# Fitting a minibinder to an anti-sigma factor antagonist

How do you cover a patch where leucines and isoleucines lie among arginines and acidic side chains? Nonpolar groups gain from burial, while charges resist losing their water unless they find a partner. That was the problem posed by this anti-sigma factor antagonist from an Armatimonadota bacterium. All structures and binding effects here are model predictions, not experimental findings.

Target, possibly one domain of the protein: MNLKPQTGGEKRLEWSFGNARVRAEDGVLHFEGSFAGVELIPLRAKLVEYAEQLQCDTLTVDLSKVERLEHTGLSILEALRDTMGMKGAKVVLVSPSKPARQMLEITRLALRFEIQG

Starting 72-residue binder: SRNYASWEDFFLQGEALKLFAESQKAGKPAARKKYAEIREVLDEMESRPGLPEFMREFVADMREKVAAAEAQ

The predicted pose of the binder on its target:
């Protein structure tokens, strides 16, 4: 599942655990579904591995199709921020769905991210 | 403080949020019990070394919300 993102014409990577799906394409992660529950701990590990291999200044996370965002999903976002930050890169959250935006704001995690849309 | 919130920090934050939501739907005696439980969770969060600033702000805000709700 670990592909180096620097080869042209790369196949997309996808991870699915429970009702959560993440698709990686060209430095963008598309989150879809429900990011809740302990069954997502392996997903966090997979996404950190992916982020560790990236060689970009910005990792974009598309939250437009997130139906539910709870503590496990928040932990994934924080882990991505930490991983990219160790490389001097940032994570940008784009188009958060209403439930995602509400959770980011009530938990105050939104303060740690640039959010577009 | 740390530059990183752990999974356990987010879990405790989630528990405080859940308890607060439940308190808003409960009758007054049950809500009072939940306010005490929320304060215990918040105390545990603050006892953790290196709690990030954004979560310290969350804790302060939740304490205010609980106090306001209890005063009603």
């Amino acid at each position: 599942m670990n592909l180096k993102p620097q080869t042209g014409g790369e196949k997309r990577l996808e991870w699915s655990f429970g009702n959560a799906r993440v698709r990686a394409e060209d430095g963008v992660l598309h989150f879809e579904g429900s990011f809740a529950g302990v069954e997502l701990i392996p997903l966090r590990a997979k996404l950190v591995e992916y982020a560790e291999q990236l060689q970009c200044d910005t990792l974009t996370v598309d939250l437009s199709k997130v139906e539910r965002l709870e503590h496990t999903g928040l932990s994934i976002l924080e882990a991505l921020r930490d991983t990219m930050g160790m490389k001097g890169a940032k994570v940008v959250l784009v188009s958060p769905s209403k439930p995602a935006r509400q959770m980011l704001e009530i938990t105050r995690l939104a303060l740690r991210f640039e959010i577009q849309g | 403080s740390r530059n990183y919130a752990s999974w356990e920090d987010f879990f405790l934050q989630g528990e405080a949020l859940k308890l607060f939501a439940e308190s808003q739907k409960a009758g007054k005696p049950a809500a009072r019990k939940k306010y005490a439980e929320i304060r215990e969770v918040l105390d545990e969060m603050e006892s953790r070394p290196g709690l990030p600033e954004f979560m310290r702000e969350f804790v302060a805000d939740m304490r205010e919300k609980v106090a306001a709700a209890e005063a009603q």

Every swap was in the binder, and the residues named as its contacts belong to the target. Each mutant was built on, and compared with, the best design so far.

## 1. Ser6Ile, Trp7Leu and Lys65Arg

Trp7, in helix 1, lay against the target's Val38 and His71, while Ser6 and Lys65 had no steady partners. With these swaps, predicted affinity fell sharply. No reliable binding arrangement emerged, and no single swap could be blamed.

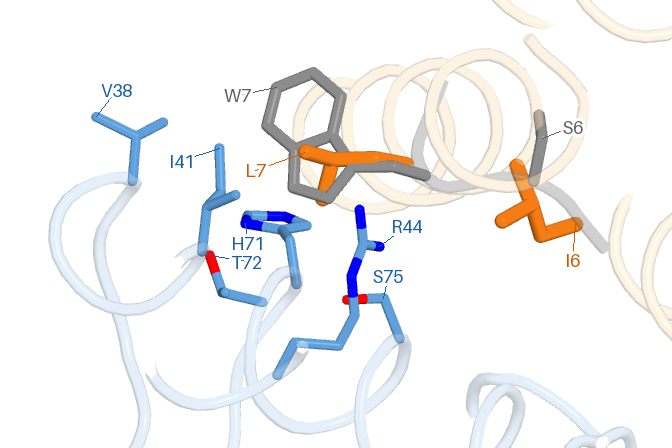
Trp7Leu and Ser6Ile near the target's Val38, Ile41 and His71, with old side chains gray, new ones orange and target residues blue. Throughout, dashed lines are the polar contacts of just the one model drawn; the discussion ignores those that don't recur across predictions.

## 2. Asn3Glu, Trp7Leu and Phe11Ala

Asn3 made backbone hydrogen bonds to Arg81 and Arg112, Trp7 touched Val38 and His71, and Phe11 touched His71. The predicted outcome was a gain of affinity, and all three swaps were carried forward.

Glu3 kept the Arg112 bond, Ala11 still reached His71, and Leu7 settled against Ile41, Thr72 and Ser75. Smaller side chains may have seated helix 1 better, though the credit could not be divided.

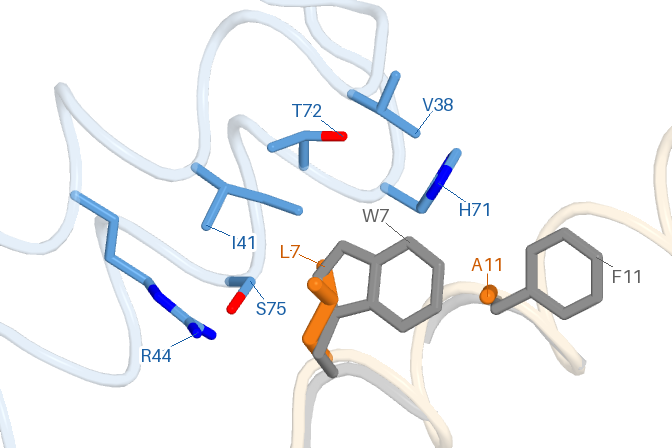
Trp7Leu and Phe11Ala near the target's Ile41, His71, Thr72 and Ser75.

## 3. Phe10Tyr

Phe10, in helix 1, nestled among His71, Leu74, Ser75, Glu78 and Leu109. The best design so far was predicted to bind far better than this mutant, which had no dependable placement. The pocket probably could not accommodate an added hydroxyl.

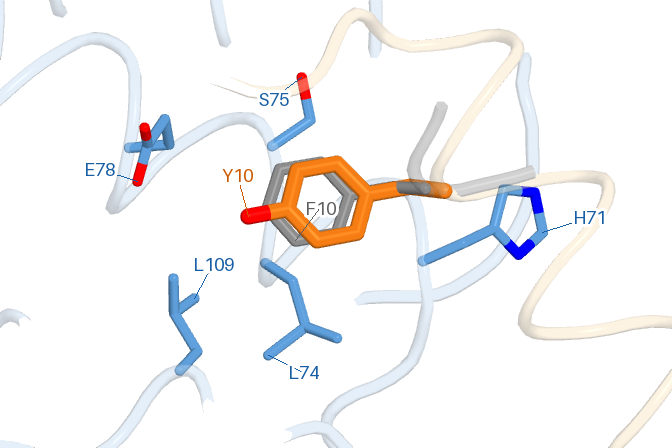
Phe10Tyr among the target's His71, Leu74, Ser75, Glu78 and Leu109.

## 4. Glu57Leu

Glu57, in helix 3, originally formed a salt bridge with Arg108 but now only grazed it and Leu111. The mutant's predicted engagement with the target intensified, so Leu57 stayed.

Leucine rested against Arg108, plausibly using the arginine's hydrocarbon stem. Elsewhere in the binder, Glu3 gained a salt bridge to Arg112 and Leu7 lost contact with Ser75.

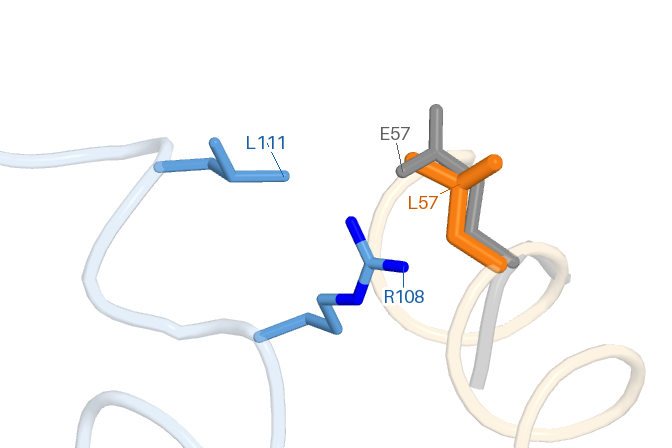
Glu57Leu beside the target's Arg108 and Leu111.

## 5. Phe54Gln

Phe54, in helix 3, lay against Arg108, Leu109 and Arg112. With glutamine there, computed affinity dropped steeply, and the complex became uncertain. A flexible amide was presumably a poor substitute for a flat, nonpolar face.

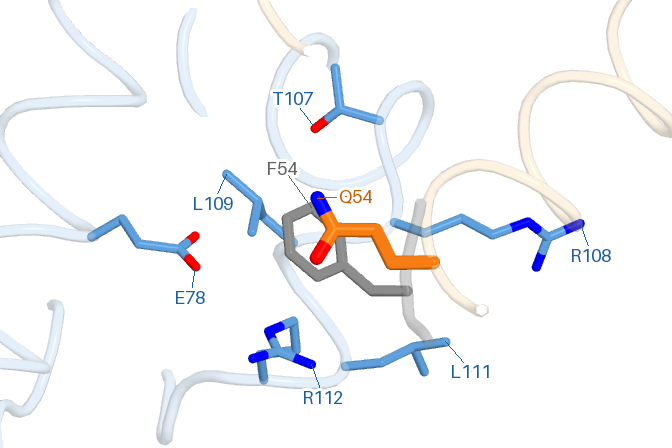
Phe54Gln near the target's Arg108, Leu109 and Arg112.

## 6. Leu7Glu

Leu7 touched Ile41 and Thr72. For glutamate, the prediction was a loss of affinity. The binder docked differently, with Glu7 forming a salt bridge to Arg112, perhaps because the original spot suited a nonpolar group better than a charge.

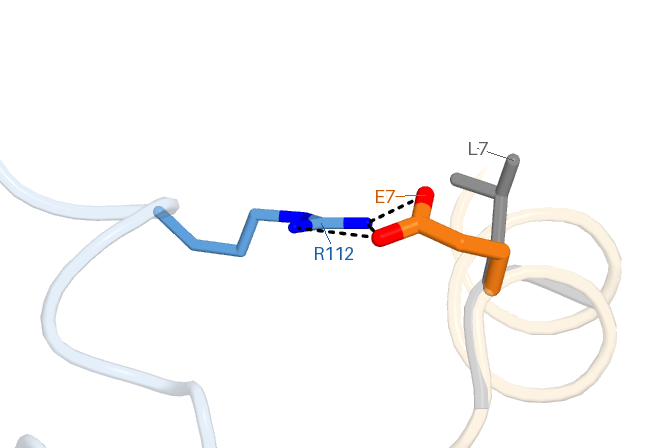
Leu7Glu and the target's Arg112, with the old binder laid onto the new pose.

## 7. Phe54Glu

This swap put an acid where the ring had met Arg108, Leu109 and Arg112. Of the two designs, the best so far was much the stronger predicted binder. The mutant could not be placed reliably, suggesting that charge complementarity could not replace the ring's fit.

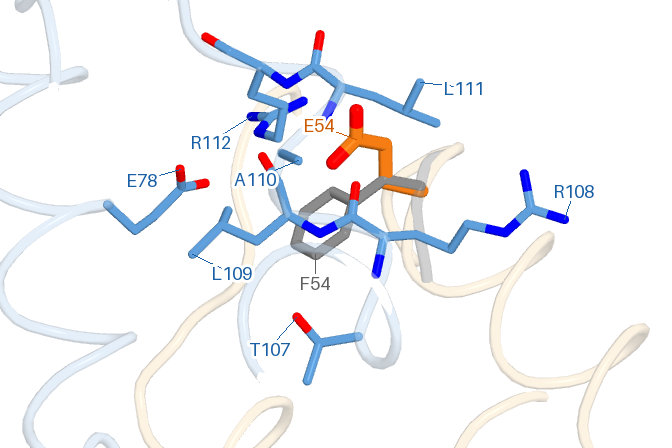
Phe54Glu near the target's Arg108, Leu109 and Arg112, overlaid on the earlier design's pose.

## 8. Gln13Leu

Gln13, in helix 1, leaned on Thr107 and hydrogen-bonded to its backbone. Modelled engagement faded with leucine.

Leu13 still touched Thr107 but could not make that bond. The binder's Leu7 also lost Thr72 and its Leu17 lost Ile106, so the amide may have been positioning the whole helix.

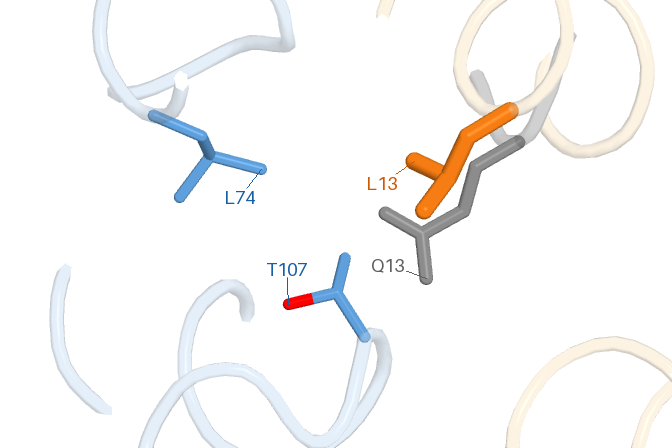
Gln13Leu near the target's Leu74 and Thr107.

## 9. Phe54Tyr

Here the ring against Arg108, Leu109 and Arg112 acquired a hydroxyl. Predicted affinity fell a long way.

Tyr54 kept those contacts and even hydrogen-bonded to Glu78. However, the binder lost Glu3's backbone bond to Arg81, Ala5's packing against Glu78 and Leu7's contact with Thr72. Accommodating the hydroxyl may have disturbed the N-terminal segment.

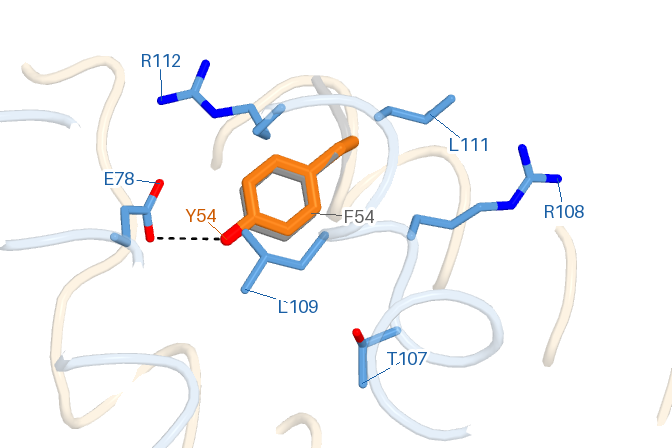
Phe54Tyr near the target's Glu78, Arg108, Leu109 and Arg112.

## 10. Lys65Asp

Lys65, in helix 3, only brushed Ile106. The computed result was a large loss of affinity, with no trustworthy docking. So light a contact does not explain this, although aspartate's weak helix propensity or the reversed charge could have mattered.

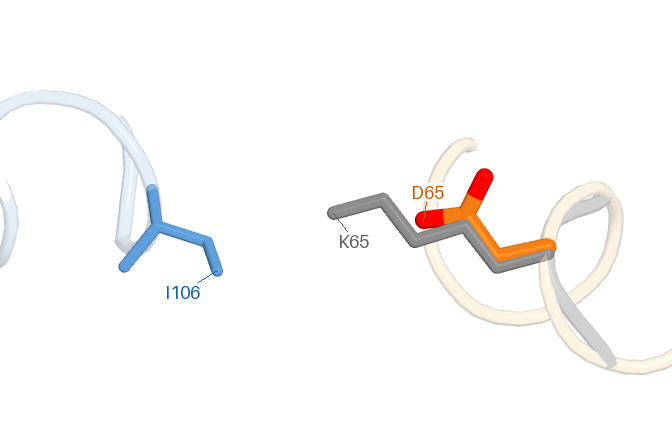
Lys65Asp near the target's Ile106, overlaid on the earlier design's pose.

## 11. Tyr4Arg, Phe10Asn and Gln13Leu

Tyr4 rested on Glu78 and Asp82, Phe10 filled the pocket by Leu74, and Gln13 bonded to Thr107. The comparison of predicted binding heavily favored the best design so far. The mutant's placement was unresolved. Gln13Leu alone had cost less, so the other swaps probably added damage.

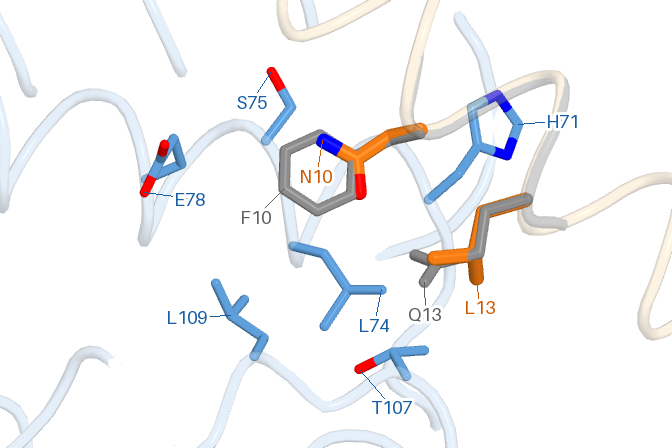
Phe10Asn and Gln13Leu near the target's Leu74, Thr107 and Leu109, overlaid on the earlier design's pose.

## 12. Phe58Ile

Phe58, in helix 3, covered Thr107. With isoleucine, predicted engagement weakened greatly, leaving no credible complex. The shorter, beta-branched side chain may have failed to fill the ring's space.

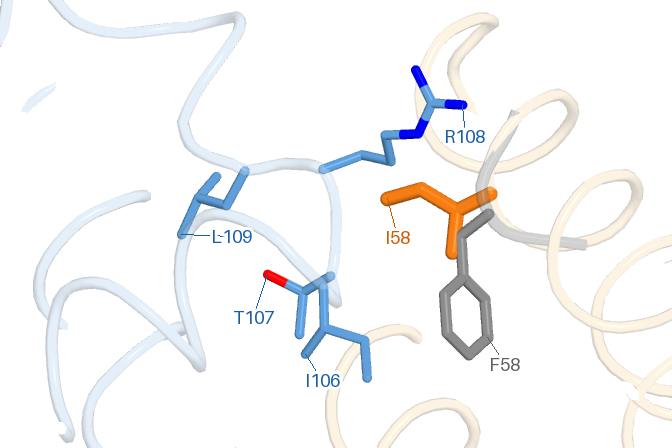
Phe58Ile near the target's Thr107, overlaid on the earlier design's pose.

## 13. Phe10Leu, Phe58Val and Asp61Asn

Phe10 sat by Leu74 and Leu109, Phe58 covered Thr107, and Asp61 formed a salt bridge with Arg108. With these swaps, modelled affinity plunged and the docking became unreliable. Both rings and the charge went together, so their separate costs remained unknown.

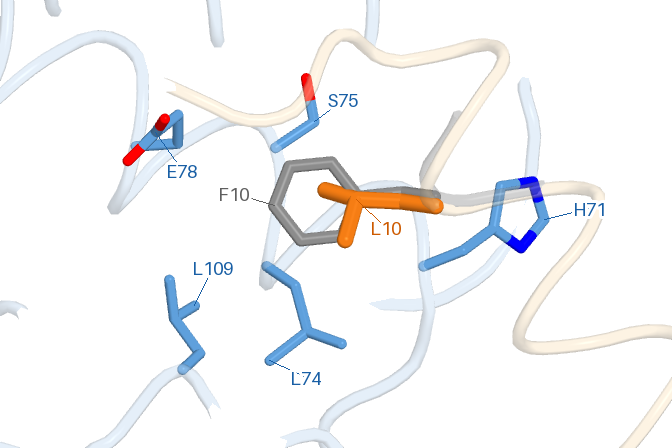
Phe10Leu near the target's His71, Leu74 and Leu109, overlaid on the earlier design's pose.

## 14. Glu3Gln, Leu17Phe and Phe54His

Glu3 held Arg81 and Arg112 through backbone bonds and Arg112 through charge, Leu17 touched Ile106, and Phe54 adjoined Leu109. The predicted outcome was a severe loss of affinity, without a settled arrangement. Histidine's smaller, polar ring was a plausible cause, but it was not tested alone.

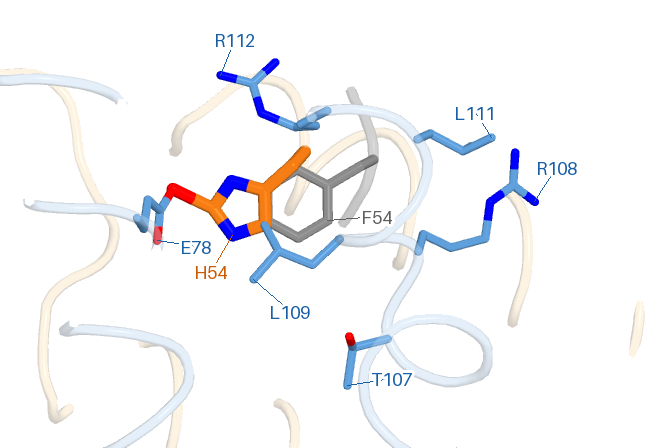
Phe54His near the target's Arg108, Leu109 and Arg112.

## 15. Tyr4His

Tyr4, in the N-terminal loop, lay across Glu78 and Asp82. Of the pair, the better predicted binder was the best design so far.

His4 merely skimmed Glu78, Asp82 and Arg112, and the binder's Glu3 lost its Arg81 bond and Arg112 salt bridge. The larger ring had probably steadied the loop.

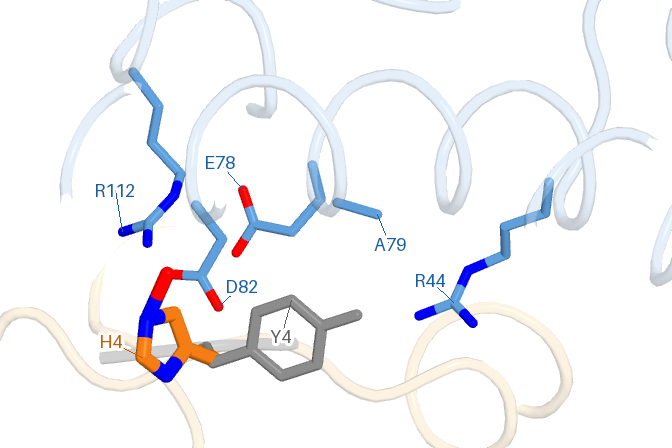
Tyr4His near the target's Glu78, Asp82 and Arg112.

## 16. Leu57Phe

Leu57 rested against Arg108. With phenylalanine, computed engagement declined markedly. The ring made only glancing contact with Arg108 and Leu111, and the binder's Glu3 lost its Arg81 bond. Leucine's advantage therefore seemed to involve shape as well as hydrophobicity.

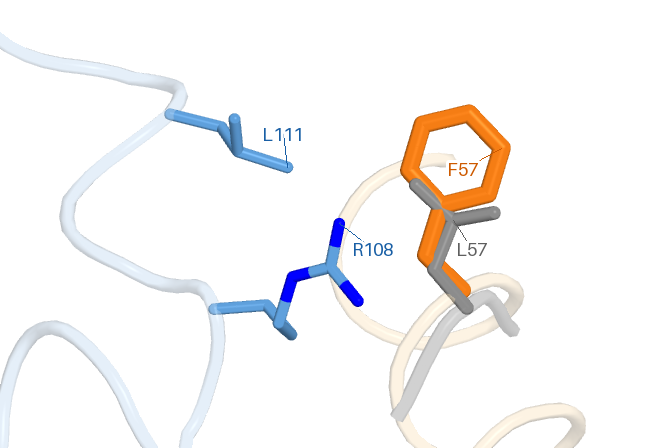
Leu57Phe beside the target's Arg108 and Leu111.

## 17. Glu3Phe, Leu17Glu and Asp61Glu

Glu3 engaged Arg81 and Arg112, Leu17 touched Ile106, and Asp61 paired with Arg108. With this combination, predicted affinity fell drastically, and no convincing complex formed. Removing the acid near Arg112, putting a charge by Ile106 or lengthening Arg108's partner could each have contributed.

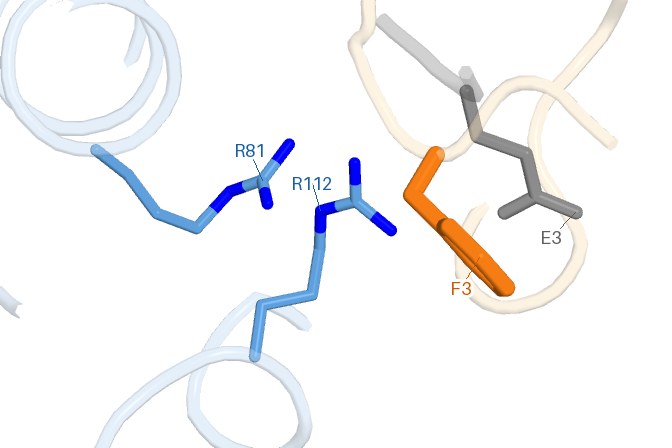
Glu3Phe near the target's Arg81 and Arg112, overlaid on the earlier design's pose.

## 18. Phe54Val

Valine replaced the ring that met Arg108, Leu109 and Arg112. The prediction was a heavy loss of affinity, with the binder's position left uncertain. Valine was nonpolar but probably too small to span those residues.

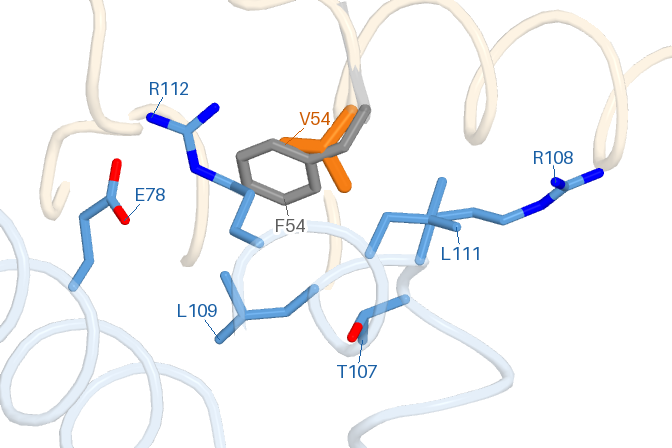
Phe54Val near the target's Arg108, Leu109 and Arg112, overlaid on the earlier design's pose.

## 19. Arg2Ile, Glu3Tyr and Phe54Met

Arg2 formed a salt bridge with Asp82, Glu3 formed one with Arg112, and Phe54 lay against Arg108, Leu109 and Arg112. The best design so far was expected to bind far better than this mutant, which lacked a reliable placement. Losing the charges and the ring together prevented a verdict on methionine itself.

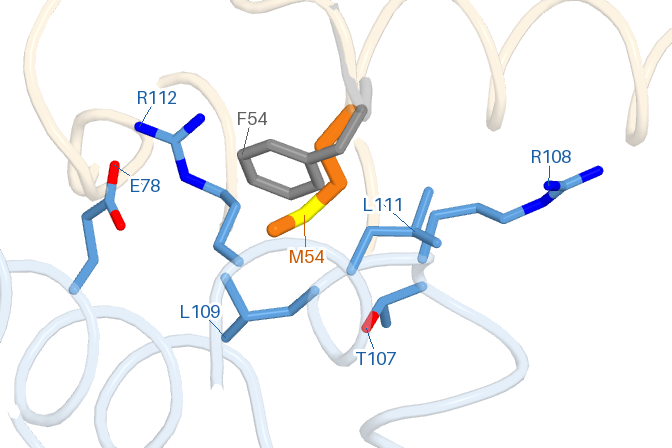
Phe54Met near the target's Arg108, Leu109 and Arg112, overlaid on the earlier design's pose.

## What this target wants from a binder

The best design overall was mutant 4, carrying Asn3Glu, Trp7Leu, Phe11Ala and Glu57Leu. It was predicted to bind far better than the start, with a confidently modelled interface.

Final sequence: SREYASLEDFALQGEALKLFAESQKAGKPAARKKYAEIREVLDEMESRPGLPEFMRLFVADMREKVAAAEAQ

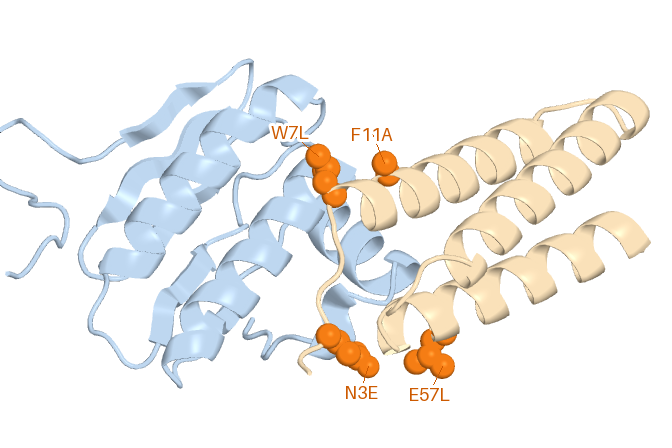
The final complex, with the target pale blue, the binder pale orange and side chains that differ from the start as orange spheres.

The predictions favored phenylalanine at three binder positions: 10 in the pocket by the target's Leu74 and Leu109, 54 against Arg108, Leu109 and Arg112, and 58 over Thr107. Around these, they favored leucine at 7 by Ile41 and at 57 by Arg108, an amide at 13 to bond with Thr107's backbone, and tyrosine at 4 across Glu78 and Asp82.

The best design also paired its Arg2, Glu3 and Asp61 with the target's Asp82, Arg112 and Arg108, respectively, and set its Ala11 by His71 and Leu17 by Ile106. These positions changed only in combinations, so their individual value was less certain.

The predictions argued against adding hydroxyls at 10 or 54, shrinking 54 or 58, putting a bulky ring at 57, or placing acids at 7, 54 or 65. A new hydrogen bond or salt bridge did not appear to pay when it disrupted the surrounding fit.